# Side-chain replacements in a nanobody against S-adenosylmethionine decarboxylase

The target is a bacterial S-adenosylmethionine decarboxylase proenzyme, the precursor of an enzyme in polyamine synthesis. The modelled site is a mostly helical surface where aromatic and aliphatic side chains lie among charged and polar ones.

Target sequence: MGKTQKNVGRHIVADLWGCNSEYLDDVSIVQEFMNNAARAANATVLNSVFHTFLPHGVSGAVIIAESHLAIHTWSELCLASIDIYTCGDKADPWKAFNYLKDAFQSKKHTVTELKRGIFEADENFDLQKNYKEQISG

Starting nanobody (VHH) sequence: QLQLVESGGGLVQAGGSMRLSCAASRNIGLMTMGWHRQAPGKQRELVAKIIATRKHYADSVKGRFTISRDNTKNTVYLQMNSLKVEDTAVYYCAAYDYADNKDYWGQGTQVTVSS

Predicted complex (target, then binder):
Amino acid sequence: MGKTQKNVGRHIVADLWGCNSEYLDDVSIVQEFMNNAARAANATVLNSVFHTFLPHGVSGAVIIAESHLAIHTWSELCLASIDIYTCGDKADPWKAFNYLKDAFQSKKHTVTELKRGIFEADENFDLQKNYKEQISG
Amino acid sequence: QLQLVESGGGLVQAGGSMRLSCAASRNIGLMTMGWHRQAPGKQRELVAKIIATRKHYADSVKGRFTISRDNTKNTVYLQMNSLKVEDTAVYYCAAYDYADNKDYWGQGTQVTVSS
Repeated sequence: MGKTQKNVGRHIVADLWGCNSEYLDDVSIVQEFMNNAARAANATVLNSVFHTFLPHGVSGAVIIAESHLAIHTWSELCLASIDIYTCGDKADPWKAFNYLKDAFQSKKHTVTELKRGIFEADENFDLQKNYKEQISG
Repeated sequence: QLQLVESGGGLVQAGGSMRLSCAASRNIGLMTMGWHRQAPGKQRELVAKIIATRKHYADSVKGRFTISRDNTKNTVYLQMNSLKVEDTAVYYCAAYDYADNKDYWGQGTQVTVSS
């Protein structure tokens, strides 16, 4: 019964290359794909905001109960740079990644998962239980 | 899980039209839905797919076939026009569900195009 390493959240940082450039320039398409990706990850969408840049590009974010997704596109490079950050046990950021990869018709990608909020705790430590006890108490 | 049931296949003369339907047992809005076909002695090949509102077609059917879906009826369609003898195949409805990372397939429906 030693200490073990735990994390608050999982953060996917990815670049999707070879995407459909028309999709990357259309804020309504980008918004639809990002909201759908959040739902595919089993996350709860709270709000979202997206902005179109001239002459090209869309930037936006989806706020979820479990954290957020973010995107910035460079249609001239057929590139979408994405962030998918989820906390808790139910949301799976890889499901959102797989959705976006297919939706944007990405031909290749780079992807890294980062563990966030890393700390040491006893094997019996339950982050959700301890959080509830703190705010209830 | 997800059940997919195709209908609408049969015999049609070359130059004719046919519409295939695929009824799904639950909501398909977050899935990639598609149609594949397999002619005798050949490998199964993608015919068309749809994700959100975006459609993709194999070159051999582009301009002749149209995929669509009605999320309120959990149904995907394939409208096939200007049919050719080489379109003869078993047509399968397929879904990829990102929520469980699984592919689902229907049992297939035979389309036979006679000259």

Every structure here is predicted, and each effect on binding is a model's judgment of the interface, not a measurement. Residues are numbered sequentially along each chain, with no antibody scheme. All replacements fall in the nanobody's three binding loops, CDR1 to CDR3. Each mutant is made from and compared with the working design, the best one so far.

## p.Arg54Phe

Arg54, in CDR2, rests against the target's Tyr23, Ile29 and Phe33. Replacing it with phenylalanine is expected to reduce affinity sharply, and the model cannot place the mutant with confidence. Although those target residues are largely hydrophobic, a rigid ring may fit them less well than arginine's flexible chain.

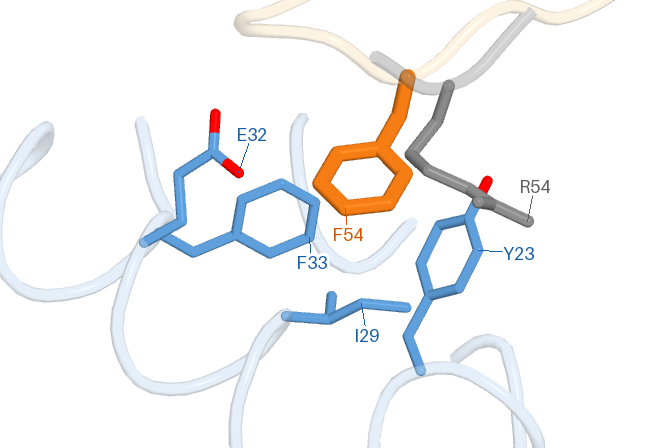
The p.Arg54Phe site, with the old side chain in gray, the new one in orange, and target Tyr23, Ile29, Glu32 and Phe33 in blue. The close-ups each come from a single predicted structure, whose polar contacts are dashed; some don't hold up in repeat predictions, and the text doesn't count them.

## p.Tyr98Arg

In CDR3, Tyr98 packs against target Asn98, Tyr99 and Asp102 and hydrogen-bonds to that aspartate. With arginine here, computed binding goes down steeply. No reliable pose emerges. Arginine could in principle pair with the aspartate, so the loss suggests that the ring's broad packing surface matters.

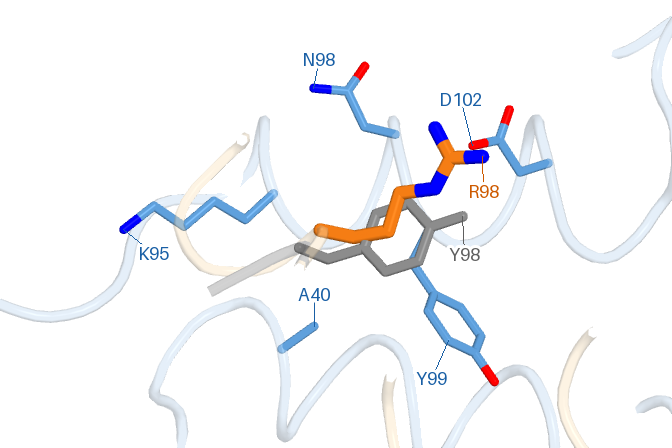
Here p.Tyr98Arg is overlaid on the earlier pose, beside target Asn98, Tyr99 and Asp102.

## p.Thr53Ser and p.His56Asp

Two CDR2 residues change together: Thr53, which only grazes target Glu32, becomes serine, and His56, which has no steady partner, becomes aspartate. This mutant is far more likely to bind, by the model, and becomes the working design.

Ser53 hydrogen-bonds to target Glu32 through both backbone and side chain, while Asp56 hydrogen-bonds to target Gln105. Shedding threonine's methyl group may let the loop settle closer, and aspartate is a good acceptor for a glutamine amide. Neither replacement is tested alone, so the gain belongs to the pair.

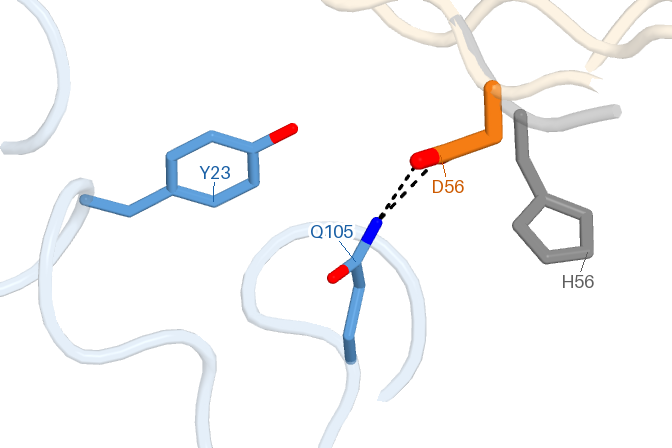
A close-up of p.His56Asp with target Tyr23 and Gln105.

## p.Ala52Val and p.Arg54Phe

In the working design, CDR2's Ala52 sits against target Glu32 and Phe33. It becomes valine, while Arg54, on its hydrophobic patch, again becomes phenylalanine. The combination is expected to hurt badly and leaves the nanobody's placement uncertain. Phenylalanine was already damaging alone, so valine's share is unknown.

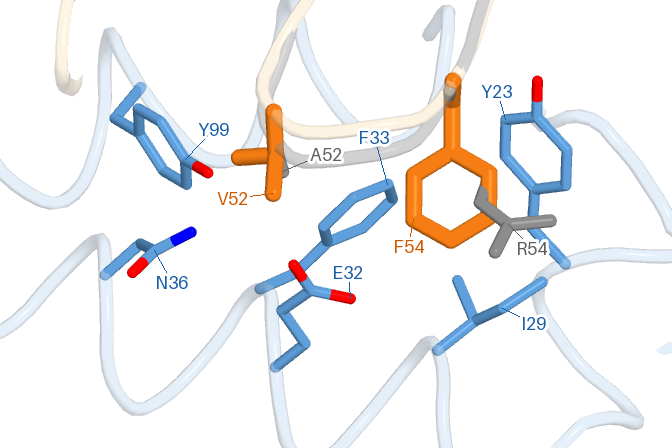
The replacements p.Ala52Val and p.Arg54Phe among target Tyr23, Ile29, Glu32 and Phe33.

## p.Ser53Met

Methionine takes the place of Ser53, the hydrogen-bonding partner of target Glu32. Computed binding drops a long way, and the model finds no convincing complex. Methionine has no hydroxyl to offer the glutamate, and its length may also crowd the loop.

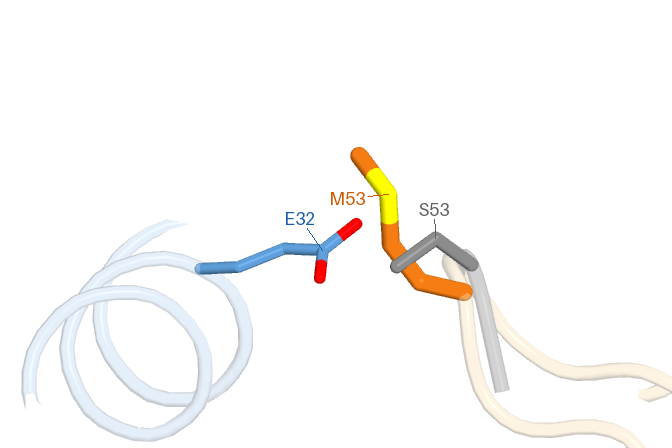
An overlay of p.Ser53Met on the earlier pose, with target Glu32.

## p.Ala52Trp

Ala52, tucked against target Glu32 and Phe33, now changes alone to tryptophan. By the model, this mutant is much less likely to bind. It has no dependable pose, probably because a space suited to a methyl group cannot hold an indole ring.

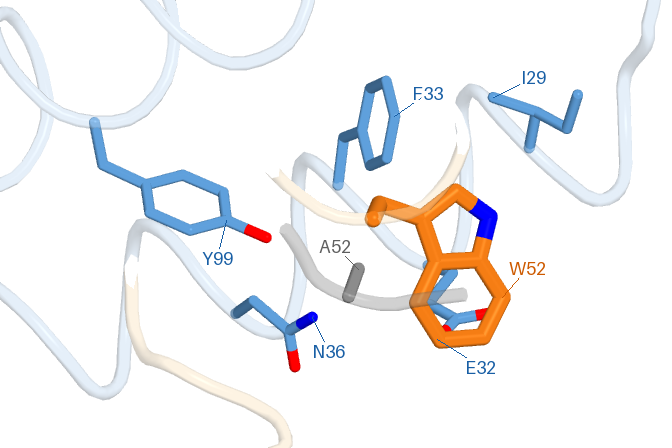
The p.Ala52Trp site with target Glu32, Phe33 and Asn36.

## p.Asp56Tyr and p.Tyr98Val

Asp56, hydrogen-bonded to target Gln105, becomes tyrosine, and Tyr98, lying against target Asn98, Tyr99 and Asp102, becomes valine. A large reduction in affinity is expected, and no trustworthy interface remains to inspect. Valine lacks tyrosine's reach and hydroxyl, while position 56 loses its carboxylate. Either change could be responsible.

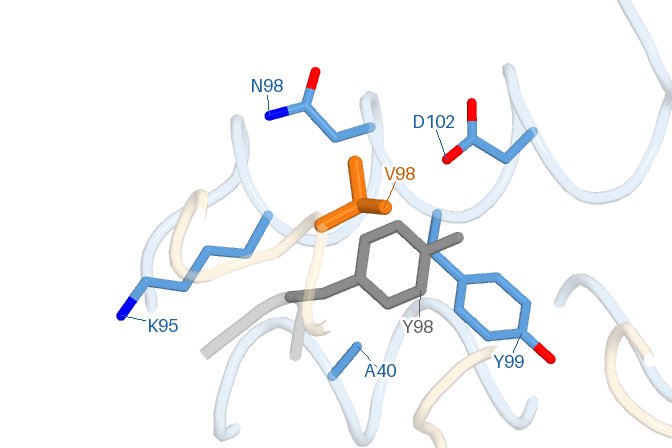
The replacement p.Tyr98Val laid onto the earlier pose, near target Asn98, Tyr99 and Asp102.

## p.Tyr98Arg with Ser53 and Asp56 present

Arginine again replaces Tyr98 against target Asn98, Tyr99 and Asp102, this time alongside the revised CDR2. Once more computed binding falls heavily, with no settled pose. The added CDR2 hydrogen bonds apparently cannot make up for this tyrosine.

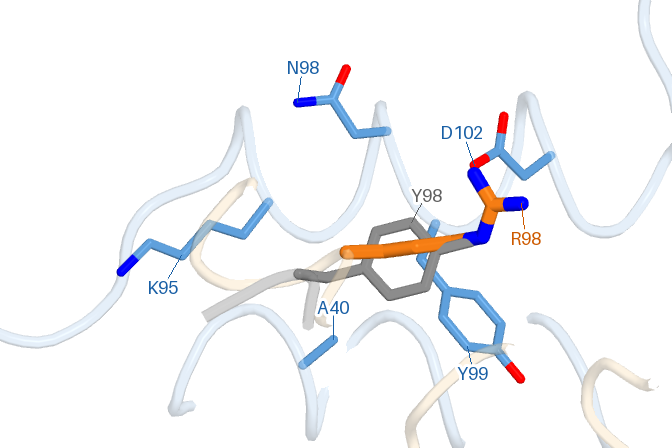
Target Lys95, Asn98, Tyr99 and Asp102 around p.Tyr98Arg, superposed on the earlier pose.

## p.Ser53His

Ser53, with its backbone and side-chain bonds to target Glu32, is exchanged for histidine. The replacement is expected to hurt greatly. His53 still hydrogen-bonds to the glutamate, but the backbone bond disappears, as does the packing of the nanobody's Ala52 against that same residue. A larger side chain seems to hold the loop away even when it can supply a polar contact.

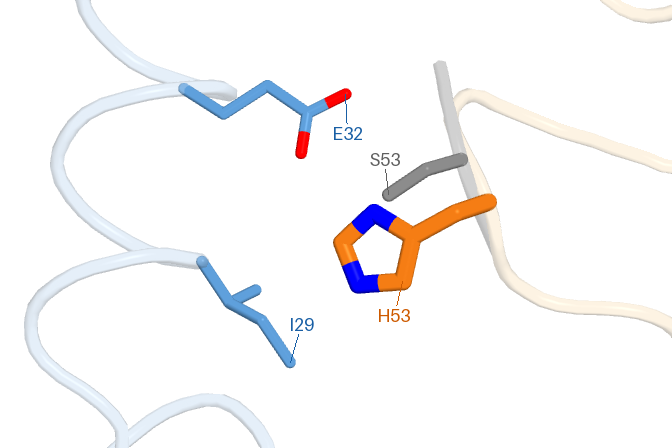
A view of p.Ser53His beside target Ile29 and Glu32.

## p.Arg54Trp

Tryptophan replaces Arg54 over target Tyr23, Ile29 and Phe33. The model rates binding as far less likely and cannot settle on an orientation. As with phenylalanine, a bulky, rigid ring may be the wrong shape for this patch.

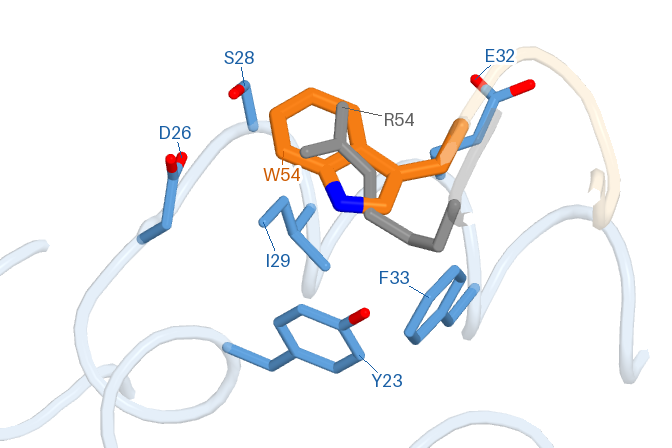
The p.Arg54Trp site with target Tyr23, Asp26, Ile29 and Phe33.

## p.Arg54Tyr

Tyrosine, a ring with a polar tip, now stands in for Arg54 on the same patch. Computed binding goes far down. Tyr54 touches target Ile29 and Phe33 but loses Tyr23, suggesting that a hydroxyl does not make up for a ring's poor fit.

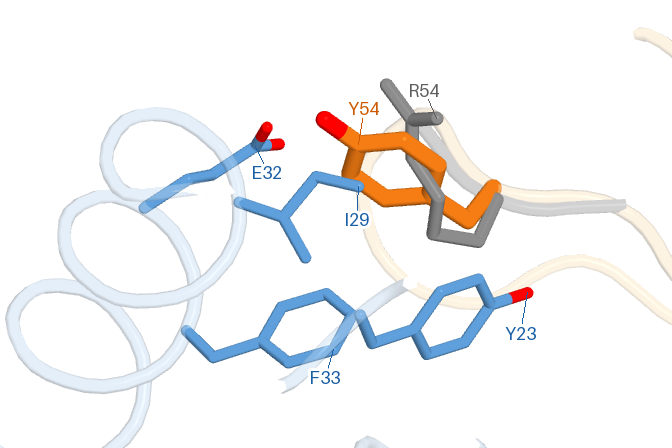
Target Tyr23, Ile29, Glu32 and Phe33 around p.Arg54Tyr.

## p.Leu30Ala and p.Tyr98Leu

Leu30 of CDR1, which leans on target Asn36 and Arg39, shrinks to alanine. Tyr98, against target Asn98, Tyr99 and Asp102, becomes leucine. Together they are expected to reduce affinity severely, and the predicted complex is unreliable. Both remove packing surface, which may explain the loss, but their effects cannot be separated.

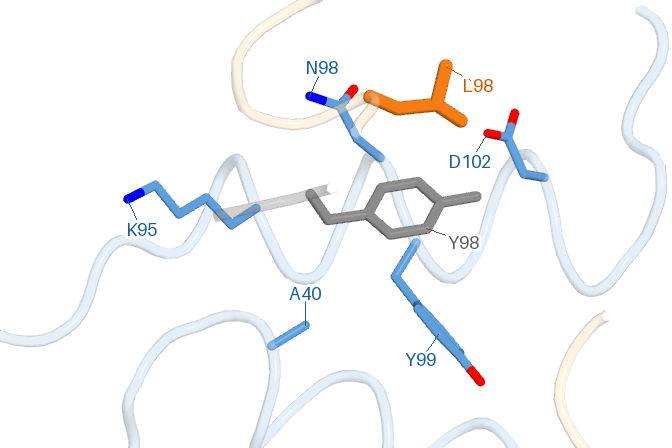
An overlay of p.Tyr98Leu on the earlier pose, with target Asn98, Tyr99 and Asp102.

## p.Arg54Leu

Leucine offers a branched aliphatic group where Arg54 meets target Tyr23, Ile29 and Phe33. This mutant is much less likely to bind, by the model. Yet Leu54 touches the same residues, so the contacts do not explain the result. Perhaps the position is partly exposed to water and needs a polar end.

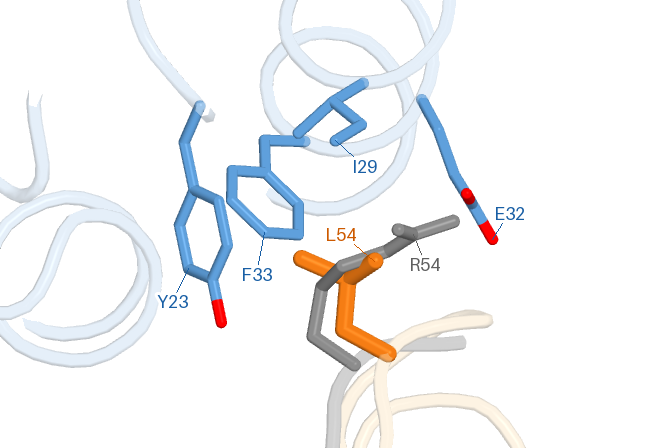
A close-up of p.Arg54Leu with target Tyr23, Ile29 and Phe33.

## p.Arg54Gln

Arg54, still on target Tyr23, Ile29 and Phe33, becomes the shorter, uncharged glutamine. The replacement is expected to enhance affinity, and it joins Ser53 and Asp56 in the working design.

Gln54 keeps the same packing partners, while the nanobody's Asp56 loses its hydrogen bond to target Gln105, so contacts alone do not account for the gain. One reading fits every residue tried here: the position prefers a slender, flexible chain with a polar tip and does not need a positive charge.

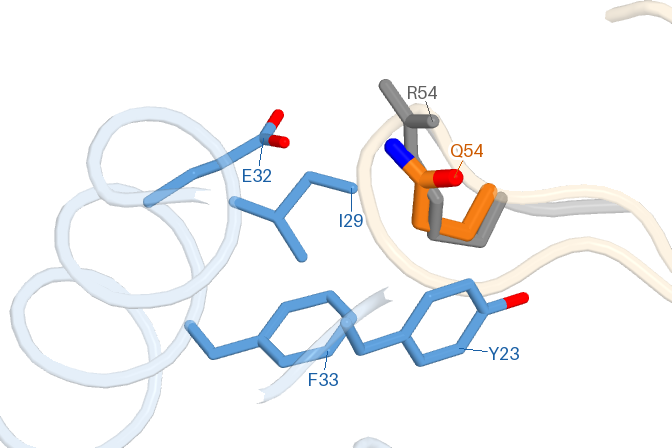
The p.Arg54Gln site with target Tyr23, Ile29 and Phe33.

## p.Asp56Tyr and p.Tyr96Phe

Asp56, now only brushing target Gln105, becomes tyrosine. Tyr96 of CDR3, in marginal contact with target Asp102, becomes phenylalanine. Computed binding goes down sharply. Tyr56 still just skims the glutamine, and Phe96 has no steady partner. Such small contact changes hardly explain so large a loss, though removing a carboxylate and a hydroxyl from these edge positions may contribute.

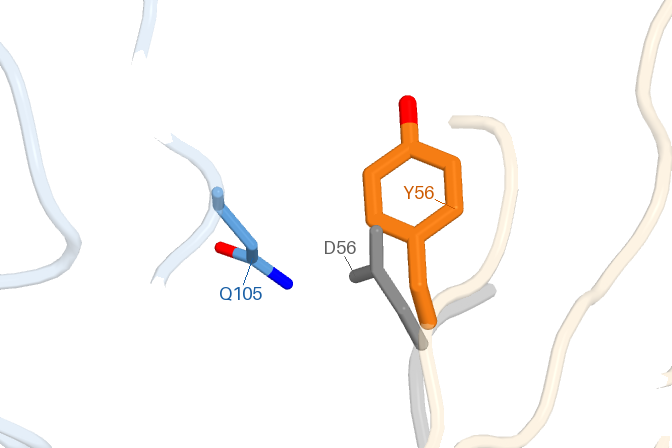
A view of p.Asp56Tyr beside target Gln105.

## p.Leu30Val and p.Ile51Thr

Valine replaces Leu30, which meets target Asn36 and Arg39, and threonine replaces CDR2's Ile51, which meets target Tyr99, Asp102 and Ala103. The pair is expected to hurt substantially, and the model gives no credible arrangement. Shorter reach at position 30, less hydrophobic surface at 51, or both could be the cause.

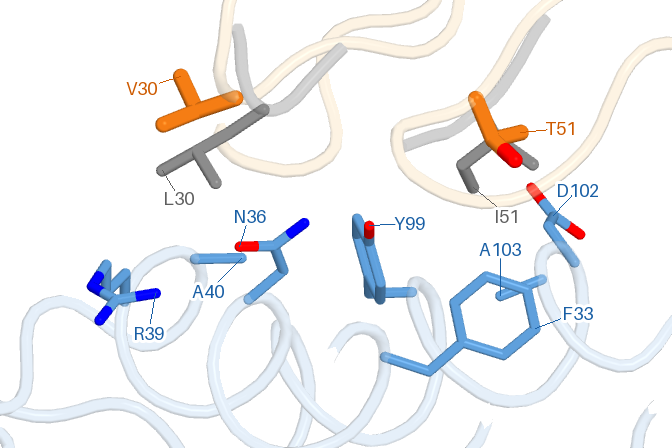
Both p.Leu30Val and p.Ile51Thr laid onto the earlier pose, with target Asn36, Arg39, Tyr99, Asp102 and Ala103.

## p.Ala52Arg

Arginine is placed where Ala52 touches target Glu32 and Phe33. By the model, binding becomes far less likely, and the pose is unresolved. Taken with the tryptophan mutant, this suggests that lack of room outweighs any attraction to the glutamate.

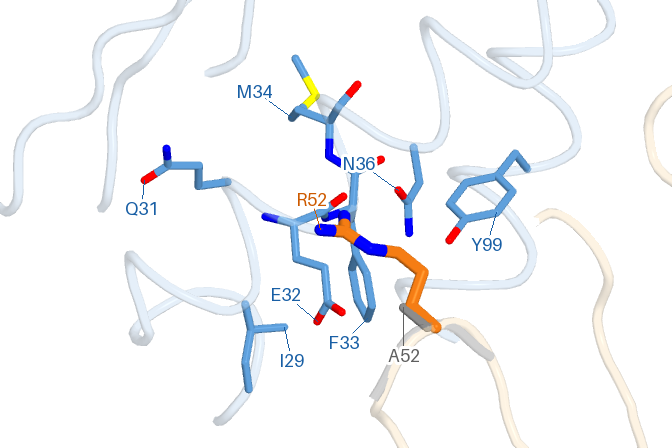
Target Glu32, Phe33 and Asn36 around p.Ala52Arg, superposed on the earlier pose.

## p.Tyr96Arg

Tyr96, which scarcely reaches target Asp102, becomes arginine. Computed binding goes up, and the replacement is kept.

Arg96 forms a salt bridge with that aspartate. Elsewhere, the nanobody's Asn101 gains packing against target Asn98, while its Ile51 gives up contact with target Asp102. The likely benefit is that a long, positive side chain turns a marginal contact into a charge pair.

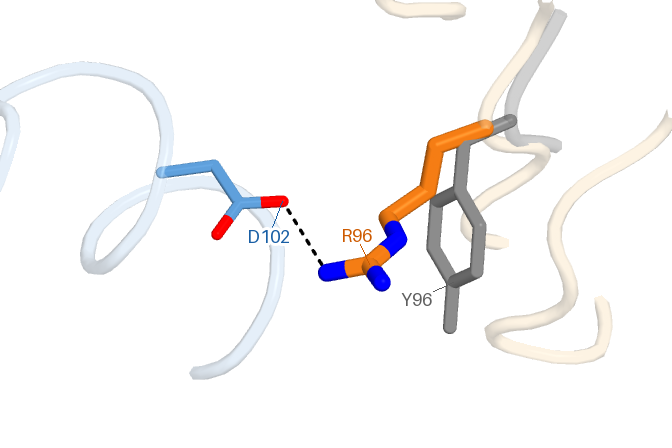
A close-up of p.Tyr96Arg with target Asp102.

## The design with p.Thr53Ser, p.Arg54Gln, p.His56Asp and p.Tyr96Arg

The best design of the series carries these four replacements and is far more likely to bind than the start, by the model. Its interface is confidently predicted. The hydrogen bond from Asp56 to target Gln105 appears again, though its earlier absence suggests that it is easily disturbed.

Final sequence: QLQLVESGGGLVQAGGSMRLSCAASRNIGLMTMGWHRQAPGKQRELVAKIIASQKDYADSVKGRFTISRDNTKNTVYLQMNSLKVEDTAVYYCAARDYADNKDYWGQGTQVTVSS

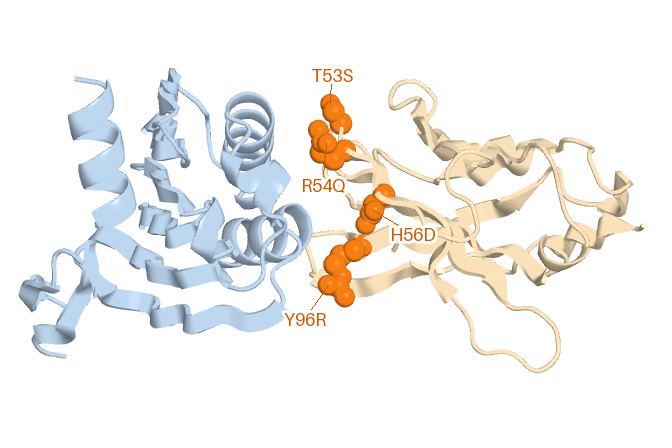
The whole final complex, with the target in pale blue, the nanobody in pale orange, and side chains that differ from the start as orange spheres.

## What this target wants from a binder

In CDR2, the predictions favor small residues beside target Glu32 and Phe33: alanine at 52, and serine at 53 for backbone and side-chain hydrogen bonds. At 54 they favor a flexible chain with a polar end, glutamine ahead of arginine, across target Tyr23, Ile29 and Phe33. Aspartate at 56 can reach target Gln105, although its own contribution is never isolated.

In CDR3, they favor tyrosine at 98 for packing and hydrogen bonding, and arginine at 96 for a salt bridge, both engaging target Asp102. The nanobody's Ala99 adds a backbone hydrogen bond to target Lys95. Its Leu30 and Ile51 supply aliphatic packing and seem worth keeping, though they change only in double mutants.

The predictions argue against bulk at 52 or 53, aromatic rings or leucine at 54, and giving up the tyrosine at 98. On this surface, a hydrophobic patch does not necessarily call for a hydrophobic side chain, and a nearby acid appears to reward arginine only where it fits without displacing something more useful.